The target is the alkaline proteinase inhibitor/outer membrane lipoprotein Omp19 domain-containing protein from Alphaproteobacteria.

Target sequence: MTDARAKLAAMLAGALVLTACTPPSAASELQGQALPVDQVAGYWALSEAGGDARCQLSLANLIIDGVRPVLAERCTIPAIAAAKSWRATTSGFELLGGDGAVVMTFRRTGVDAFEEASGRYRLSRAPIS

Starting minibinder sequence: QYSDEYLDREFEGQIDPSLRNEIEIYAKSHGGKSFEEAKEIFRRRYRENPEEFLRQIAEAFAQ

Modelled complex:
């Protein structure tokens, strides 16, 4: 009874792992070299998806003492408030602590938009000149 | 006419607002330095390799 049906077409489940192509358009457009600094540097408003946490981030353009400084202001997220520097990656940027360890990773989701790697936080440009 | 004010003015020149903003970010984010303390760090960075520092500025602010 359960023979002919049960199964077992499912024998190639392992091959499907490569279909981790979630929305391919955004990811595929960011392949290649690290993002240009002027596309990441500047002022950002950070907000929590589904919550009330927020930060204002200033990402510096220049390298001083081997790093690009970060200033977090009015920040309710302790990990981000502890960030001291940043660096660009091929798909976004990383915030670094005082010891140089990665504190948080962001990926570009649009021209003026980033999202934290787990989807918890989003960035948009702060309209300050 | 040579003076300390003249040398300071060479660095301070007409500090571009973008460079001034960079100094402020560093000052506030790294040890709560005063603007003048941070500016001296930037001046030292400039003195160590002026051509490299100017190139970095040009690249960052896209002339």

All structures and binding effects described here are inferred by computation, and none has been measured.

Step 1 combines the binder replacements L19V, S29A and Q56M. If they go ahead, the starting design, which is the initial baseline, is predicted to remain by far the better binder. Binder L19 only grazes target L62, but S29 rests against target L71 and hydrogen-bonds through its backbone to K84. Binder Q56 covers target L62 and I63 and bonds to the I63 backbone, an interaction methionine is unlikely to reproduce. The variant cannot be placed reliably on the target and is discarded.

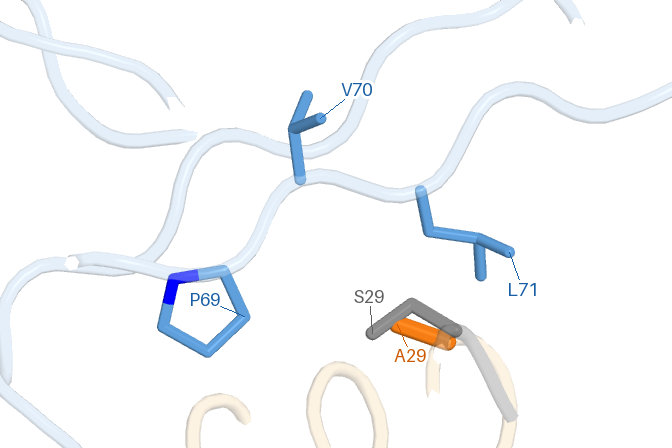
S29A near target P69, V70 and L71, with the old side chain in gray, the new one in orange and target residues in blue. In every panel, a dashed line is a polar contact in that particular model; the discussion ignores those that don't recur across predictions.

Step 2 introduces H30Q and I57M. The predicted binding outlook is positive. Binder H30 lies against target P69 and K84, whereas Q30 hydrogen-bonds to the K84 backbone, which its flexible amide may reach more easily. M57 keeps isoleucine's nonpolar contact with target L62, and a bond from binder N21 to target Y43 disappears. Neither replacement can be credited alone, and both enter the baseline.

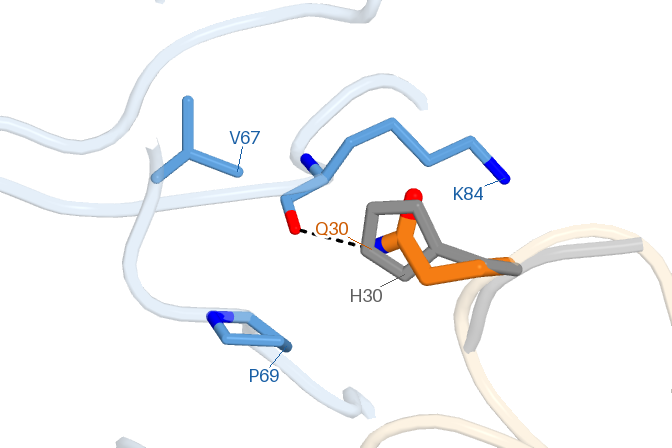
H30Q beside target V67, P69 and K84.

Following R45H, Y46F and M57L in step 3, predicted binding is enhanced. Binder R45 touches only target I64; H45 also meets D65 and hydrogen-bonds to its backbone and side chain, plausibly securing this target loop. Position 46 makes no lasting contact in either form, and L57 stays on target L62. Elsewhere, binder R44 gains a salt bridge to target D65, while Q30 and Q56 gain packing against target P69 and L62, respectively. All three replacements are kept.

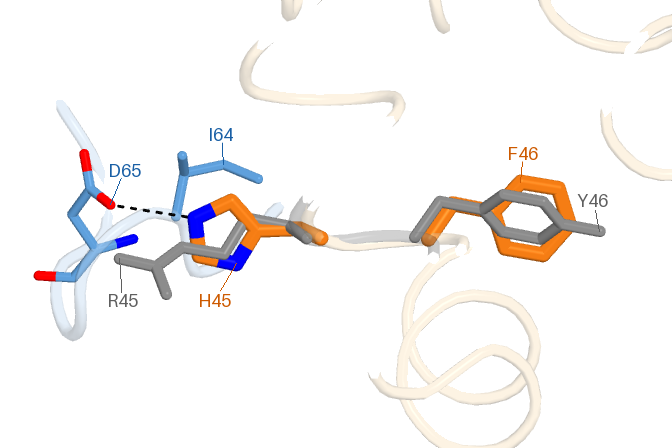
R45H and Y46F with target I64 and D65.

Step 4 makes E22R, F42N and H45N. If these are adopted, the baseline is expected to be much the stronger binder. Binder E22 fits against target A60, N61 and L62, bonding to the backbone of the latter two and to the N61 side chain. Arginine cannot accept hydrogen bonds as a carboxylate does. The step also removes the F42 ring from target L62 and I64, and the H45 ring from I64 and D65. No dependable binding arrangement emerges, and the baseline stands.

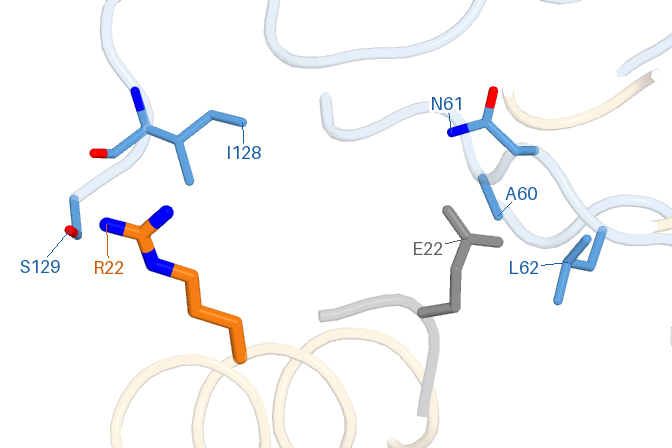
E22R, with the variant laid onto the earlier design's pose, near target A60, N61, L62, I128 and S129.

For Q1N and Q14R in step 5, the computed binding outlook is favorable. Binder position 1 is at the amino terminus and position 14 is in helix 1. Neither touches the target steadily before or after, so the contacts do not explain the gain. Both replacements are carried forward.

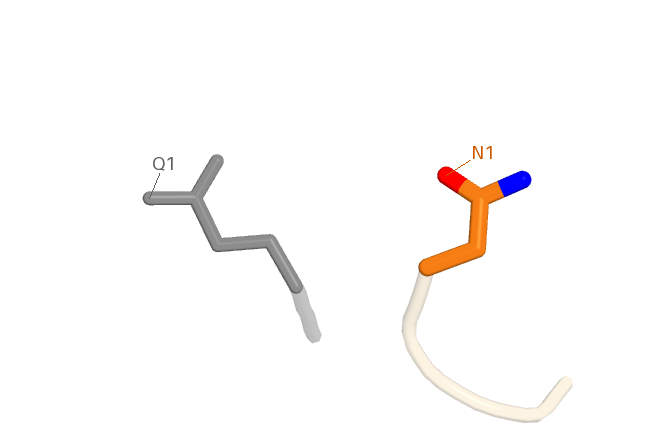
Q1N, with the old binder laid onto the new pose and no target residue close enough to draw.

After D16N and F35Y in step 6, predicted binding is essentially unaltered. Binder position 16, in a loop, loses a charge, and position 35, in helix 3, gains a hydroxyl. Neither engages the target in either form, consistent with the neutral result. The pair is not retained.

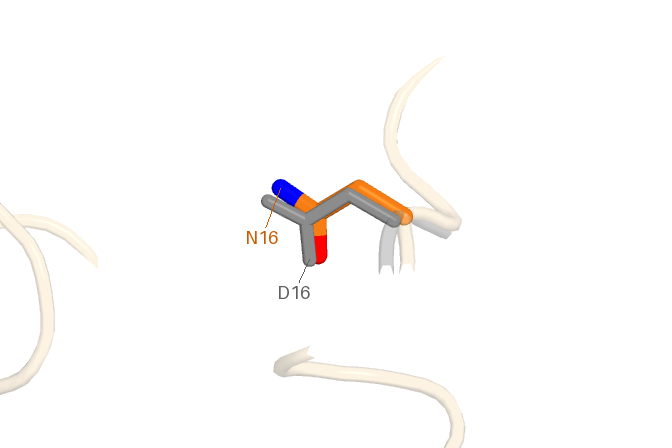
D16N, with no target residue near enough to be shown.

Step 7 pairs L57M with A62G. If both go ahead, the variant is expected to roughly match the baseline. Methionine and leucine at binder position 57 each meet target L62, suggesting that either nonpolar side chain serves. Binder Q56 loses its packing on that leucine, and binder position 62 remains without steady contact. The baseline is unchanged.

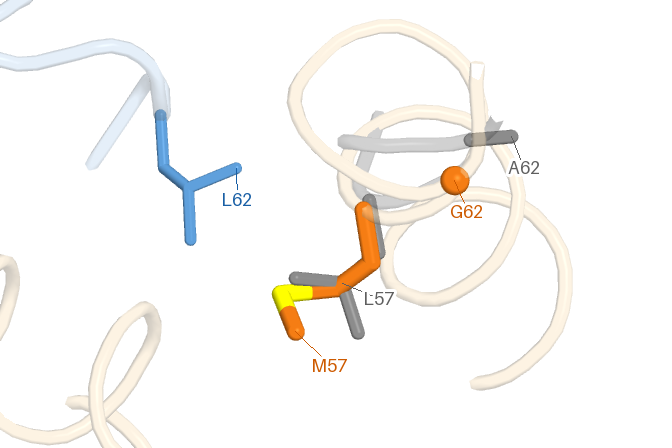
Binder replacements L57M and A62G with target L62.

Step 8 brings H45Y and F61N. The predicted binding outlook is strongly negative. Binder Y45 reproduces histidine's contacts with target I64 and D65, including the hydrogen bonds. In helix 4, binder F61 lies against target N61, but the smaller, polar asparagine that replaces it has no steady partner. That loss is the likelier cause, although the two effects are not separated. Both replacements are dropped.

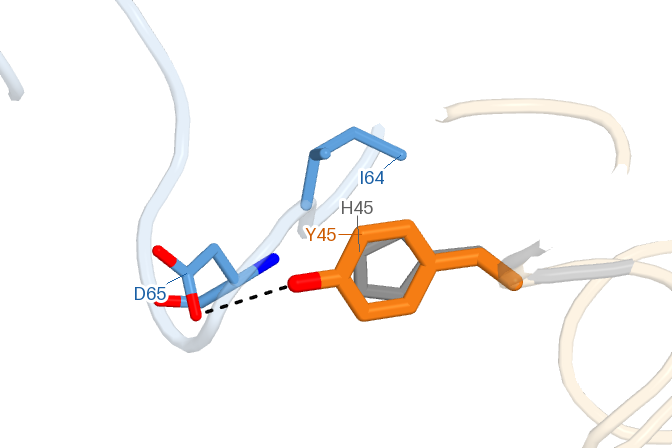
H45Y beside target I64 and D65.

Following H45I and L57V in step 9, modelled binding is reduced. Binder I45 still sits against target I64 and D65, but its hydrocarbon side chain cannot form histidine's hydrogen bonds. V57 keeps contact with target L62, which binder F61 now also reaches. Packing alone seems not to make up for the missing bonds, and the baseline is retained.

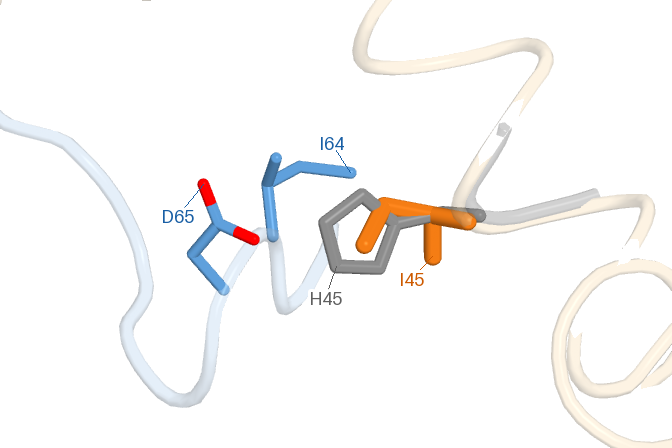
H45I with target I64 and D65, the old binder laid onto the new pose.

Step 10 consists of K39L, H45D and L57M. Should they go ahead, the baseline is predicted to bind far better than the variant. The binder adopts a different pose, in which position 45 leaves target I64 and D65 for a salt bridge with target K7, and M57 only brushes target L62. Binder position 39 has no steady contact in either form. The new ion pair apparently does not offset the rearrangement, and the set is rejected.

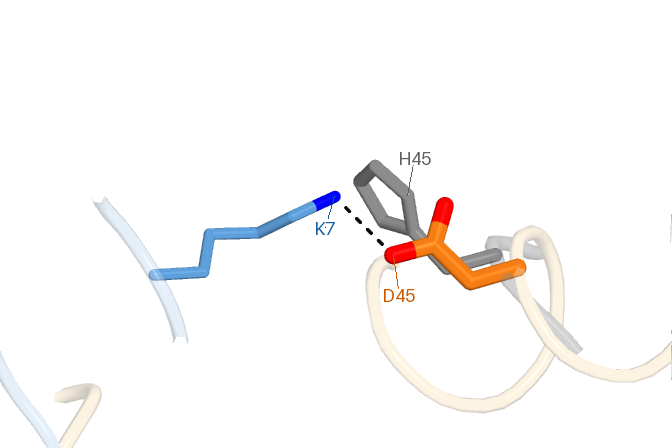
H45D with target K7, the old binder laid onto the new pose.

Step 11 alters helix 4 with Q56L, L57R and F61L. The computed binding outlook is negative. Binder L56 still touches target L62 but gives up I63 and its backbone hydrogen bond. The charged R57 leaves target L62, and binder L61 does not hold phenylalanine's contact with target N61. That asparagine also loses its side-chain bond to binder E22 and its packing with binder A60, suggesting a general loosening along the target loop. None of the three is kept.

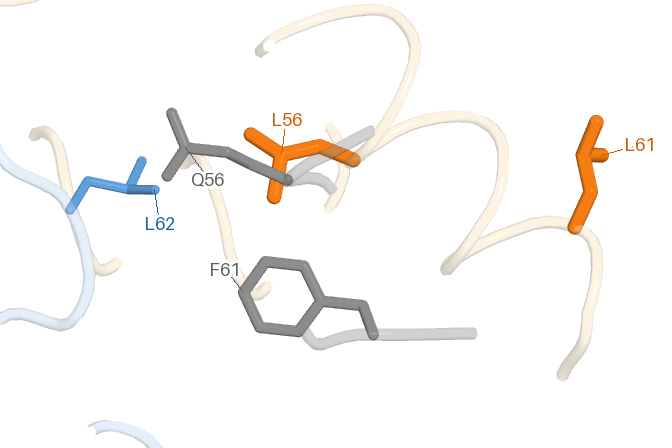
Q56L and F61L with target L62, the old binder laid onto the new pose.

With G13K, H45D and L57M in step 12, predicted binding is enhanced. Binder D45 keeps only the hydrogen bond to the target D65 backbone, M57 lies on target L62, and position 13 has no steady contact before or after. Binder Y26 and I41 gain packing against target D65, as does F61 against target L62. Step 10 shares H45D and L57M, so the contrast traces to G13K versus K39L, though direct contacts do not explain it. All three replacements join the baseline.

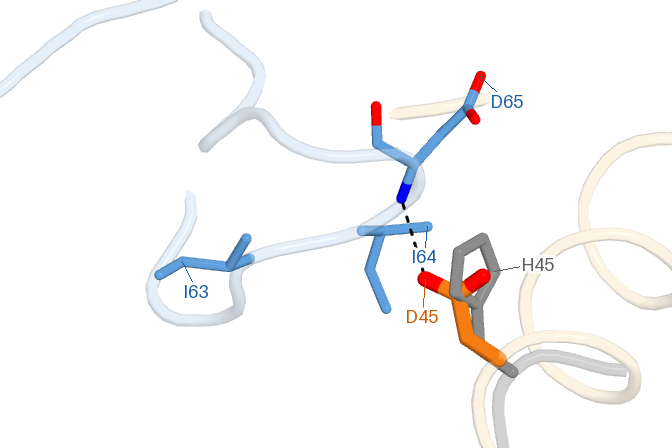
H45D beside target I63, I64 and D65.

Step 13 applies K28Q and I41G. If they are adopted, the baseline is expected to remain much the better binder. Binder Q28 stays on target L71 as lysine does, but G41 loses isoleucine's contact with target D65 and may weaken helix 3. The pose shifts, bringing binder D45 close to the like charge of target D65. Binder Y26, S29 and Q30 also lose packing against target D65, L71 and P69, respectively. The pair is set aside.

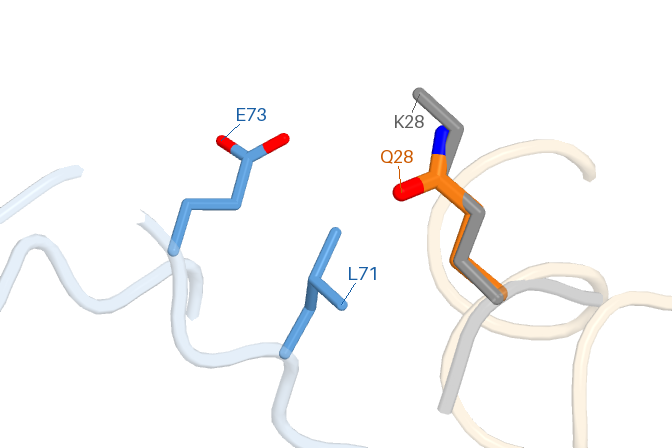
K28Q near target L71 and E73.

For Y26V, S29Y and D45Y in step 14, the predicted binding outlook is very unfavorable. Binder Y26 spans target I64, D65 and P69 and hydrogen-bonds to D65; valine has neither its reach nor its hydroxyl. Tyrosine may be too bulky where binder S29 meets target L71, and the D45 side chain that bonds to the target D65 backbone is replaced as well. With no trustworthy placement of the variant, these explanations remain tentative. The baseline stays.

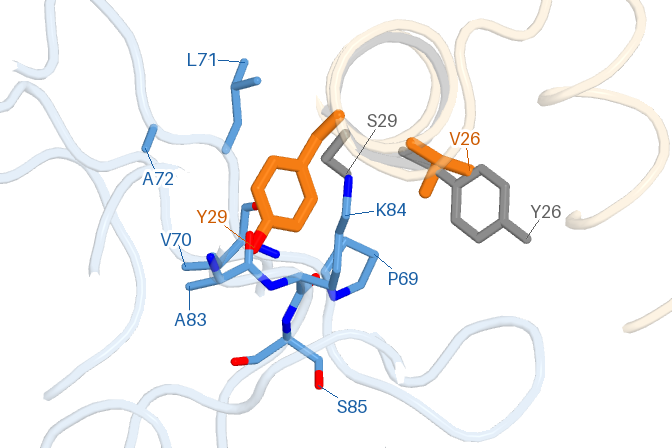
S29Y and Y26V, with the variant laid onto the earlier design's pose, near target P69, V70, L71, A72, A83, K84 and S85.

Following D45K and F61Q in step 15, modelled binding is greatly reduced. Binder K45 loses the bond to the target D65 backbone and only skims I63 and I64, while Q61 gives up phenylalanine's contacts with target N61 and L62. In a shifted pose, binder F42 and F53 reach target L62, but Y26 and I41 lose packing on target D65, and Q30 on P69. A charge opposite to that of D65 appears insufficient, and neither replacement is kept.

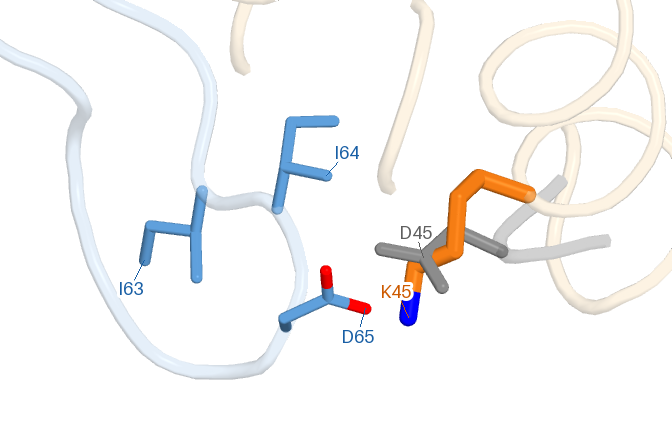
D45K beside target I63, I64 and D65.

Step 16 combines S29N, D45Y and Q56A. If they go ahead, the baseline is predicted to be the far stronger binder. Asparagine adds bulk where binder S29 meets target L71 and K84, and tyrosine replaces the aspartate bonded to the target D65 backbone. Alanine lacks the amide with which binder Q56 holds the target I63 backbone. No reliable complex is obtained, leaving the cause unresolved, and the variant is discarded.

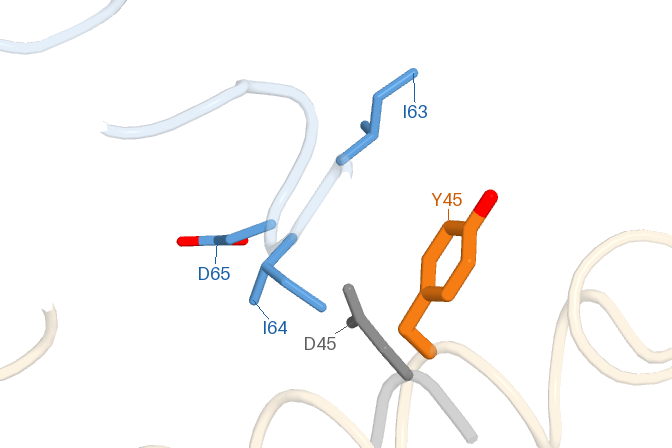
D45Y, with the variant laid onto the earlier design's pose, near target I63, I64 and D65.

The best design overall is the baseline from step 12, which differs from the start by Q1N, G13K, Q14R, H30Q, R45D, Y46F and I57M. It is predicted to bind far better than the starting design, and its interface is modelled with confidence.

Final sequence: NYSDEYLDREFEKRIDPSLRNEIEIYAKSQGGKSFEEAKEIFRRDFRENPEEFLRQMAEAFAQ

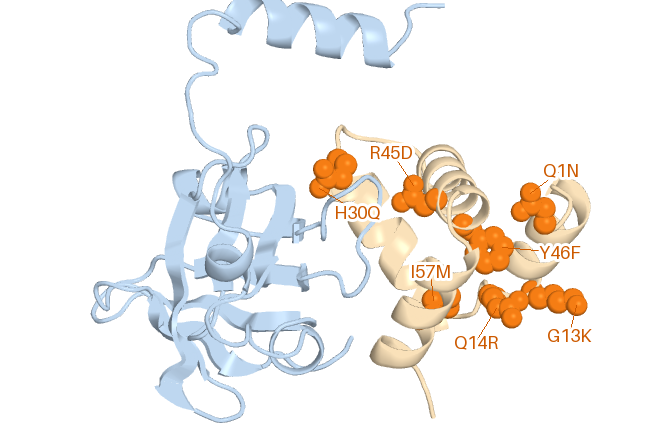
The whole final complex, with the target in pale blue, the binder in pale orange and side chains that differ from the start as orange spheres.

The predictions favor a binder that covers the nonpolar target residues L62, I64, P69 and L71 while hydrogen-bonding to nearby backbone. In binder helix 2, this means a carboxylate at 22 for target N61 and L62, an aliphatic side chain at 25 for S58, A60 and P69, and tyrosine at 26 for I64, D65 and P69. A long side chain at binder position 28 and a small serine at 29 meet target L71, and glutamine at 30 reaches the K84 backbone.

In helix 3, the favored binder has isoleucine at 41 against target D65, phenylalanine at 42 against I64, and a residue at 45, such as histidine or aspartate, that bonds to the D65 backbone. In helix 4, it has phenylalanine at 53 on target I64, glutamine at 56 for the I63 backbone, and methionine or leucine at 57 on L62. Binder A60 and F61 lie against target N61, with the ring also reaching L62.

Because every step combines replacements, individual preferences remain inferences. Within that limit, the predictions disfavor reversing the charge at binder position 22, removing the rings at 26, 42 or 61, replacing S29 or Q56, and placing glycine at 41, isoleucine or lysine at 45, or arginine at 57.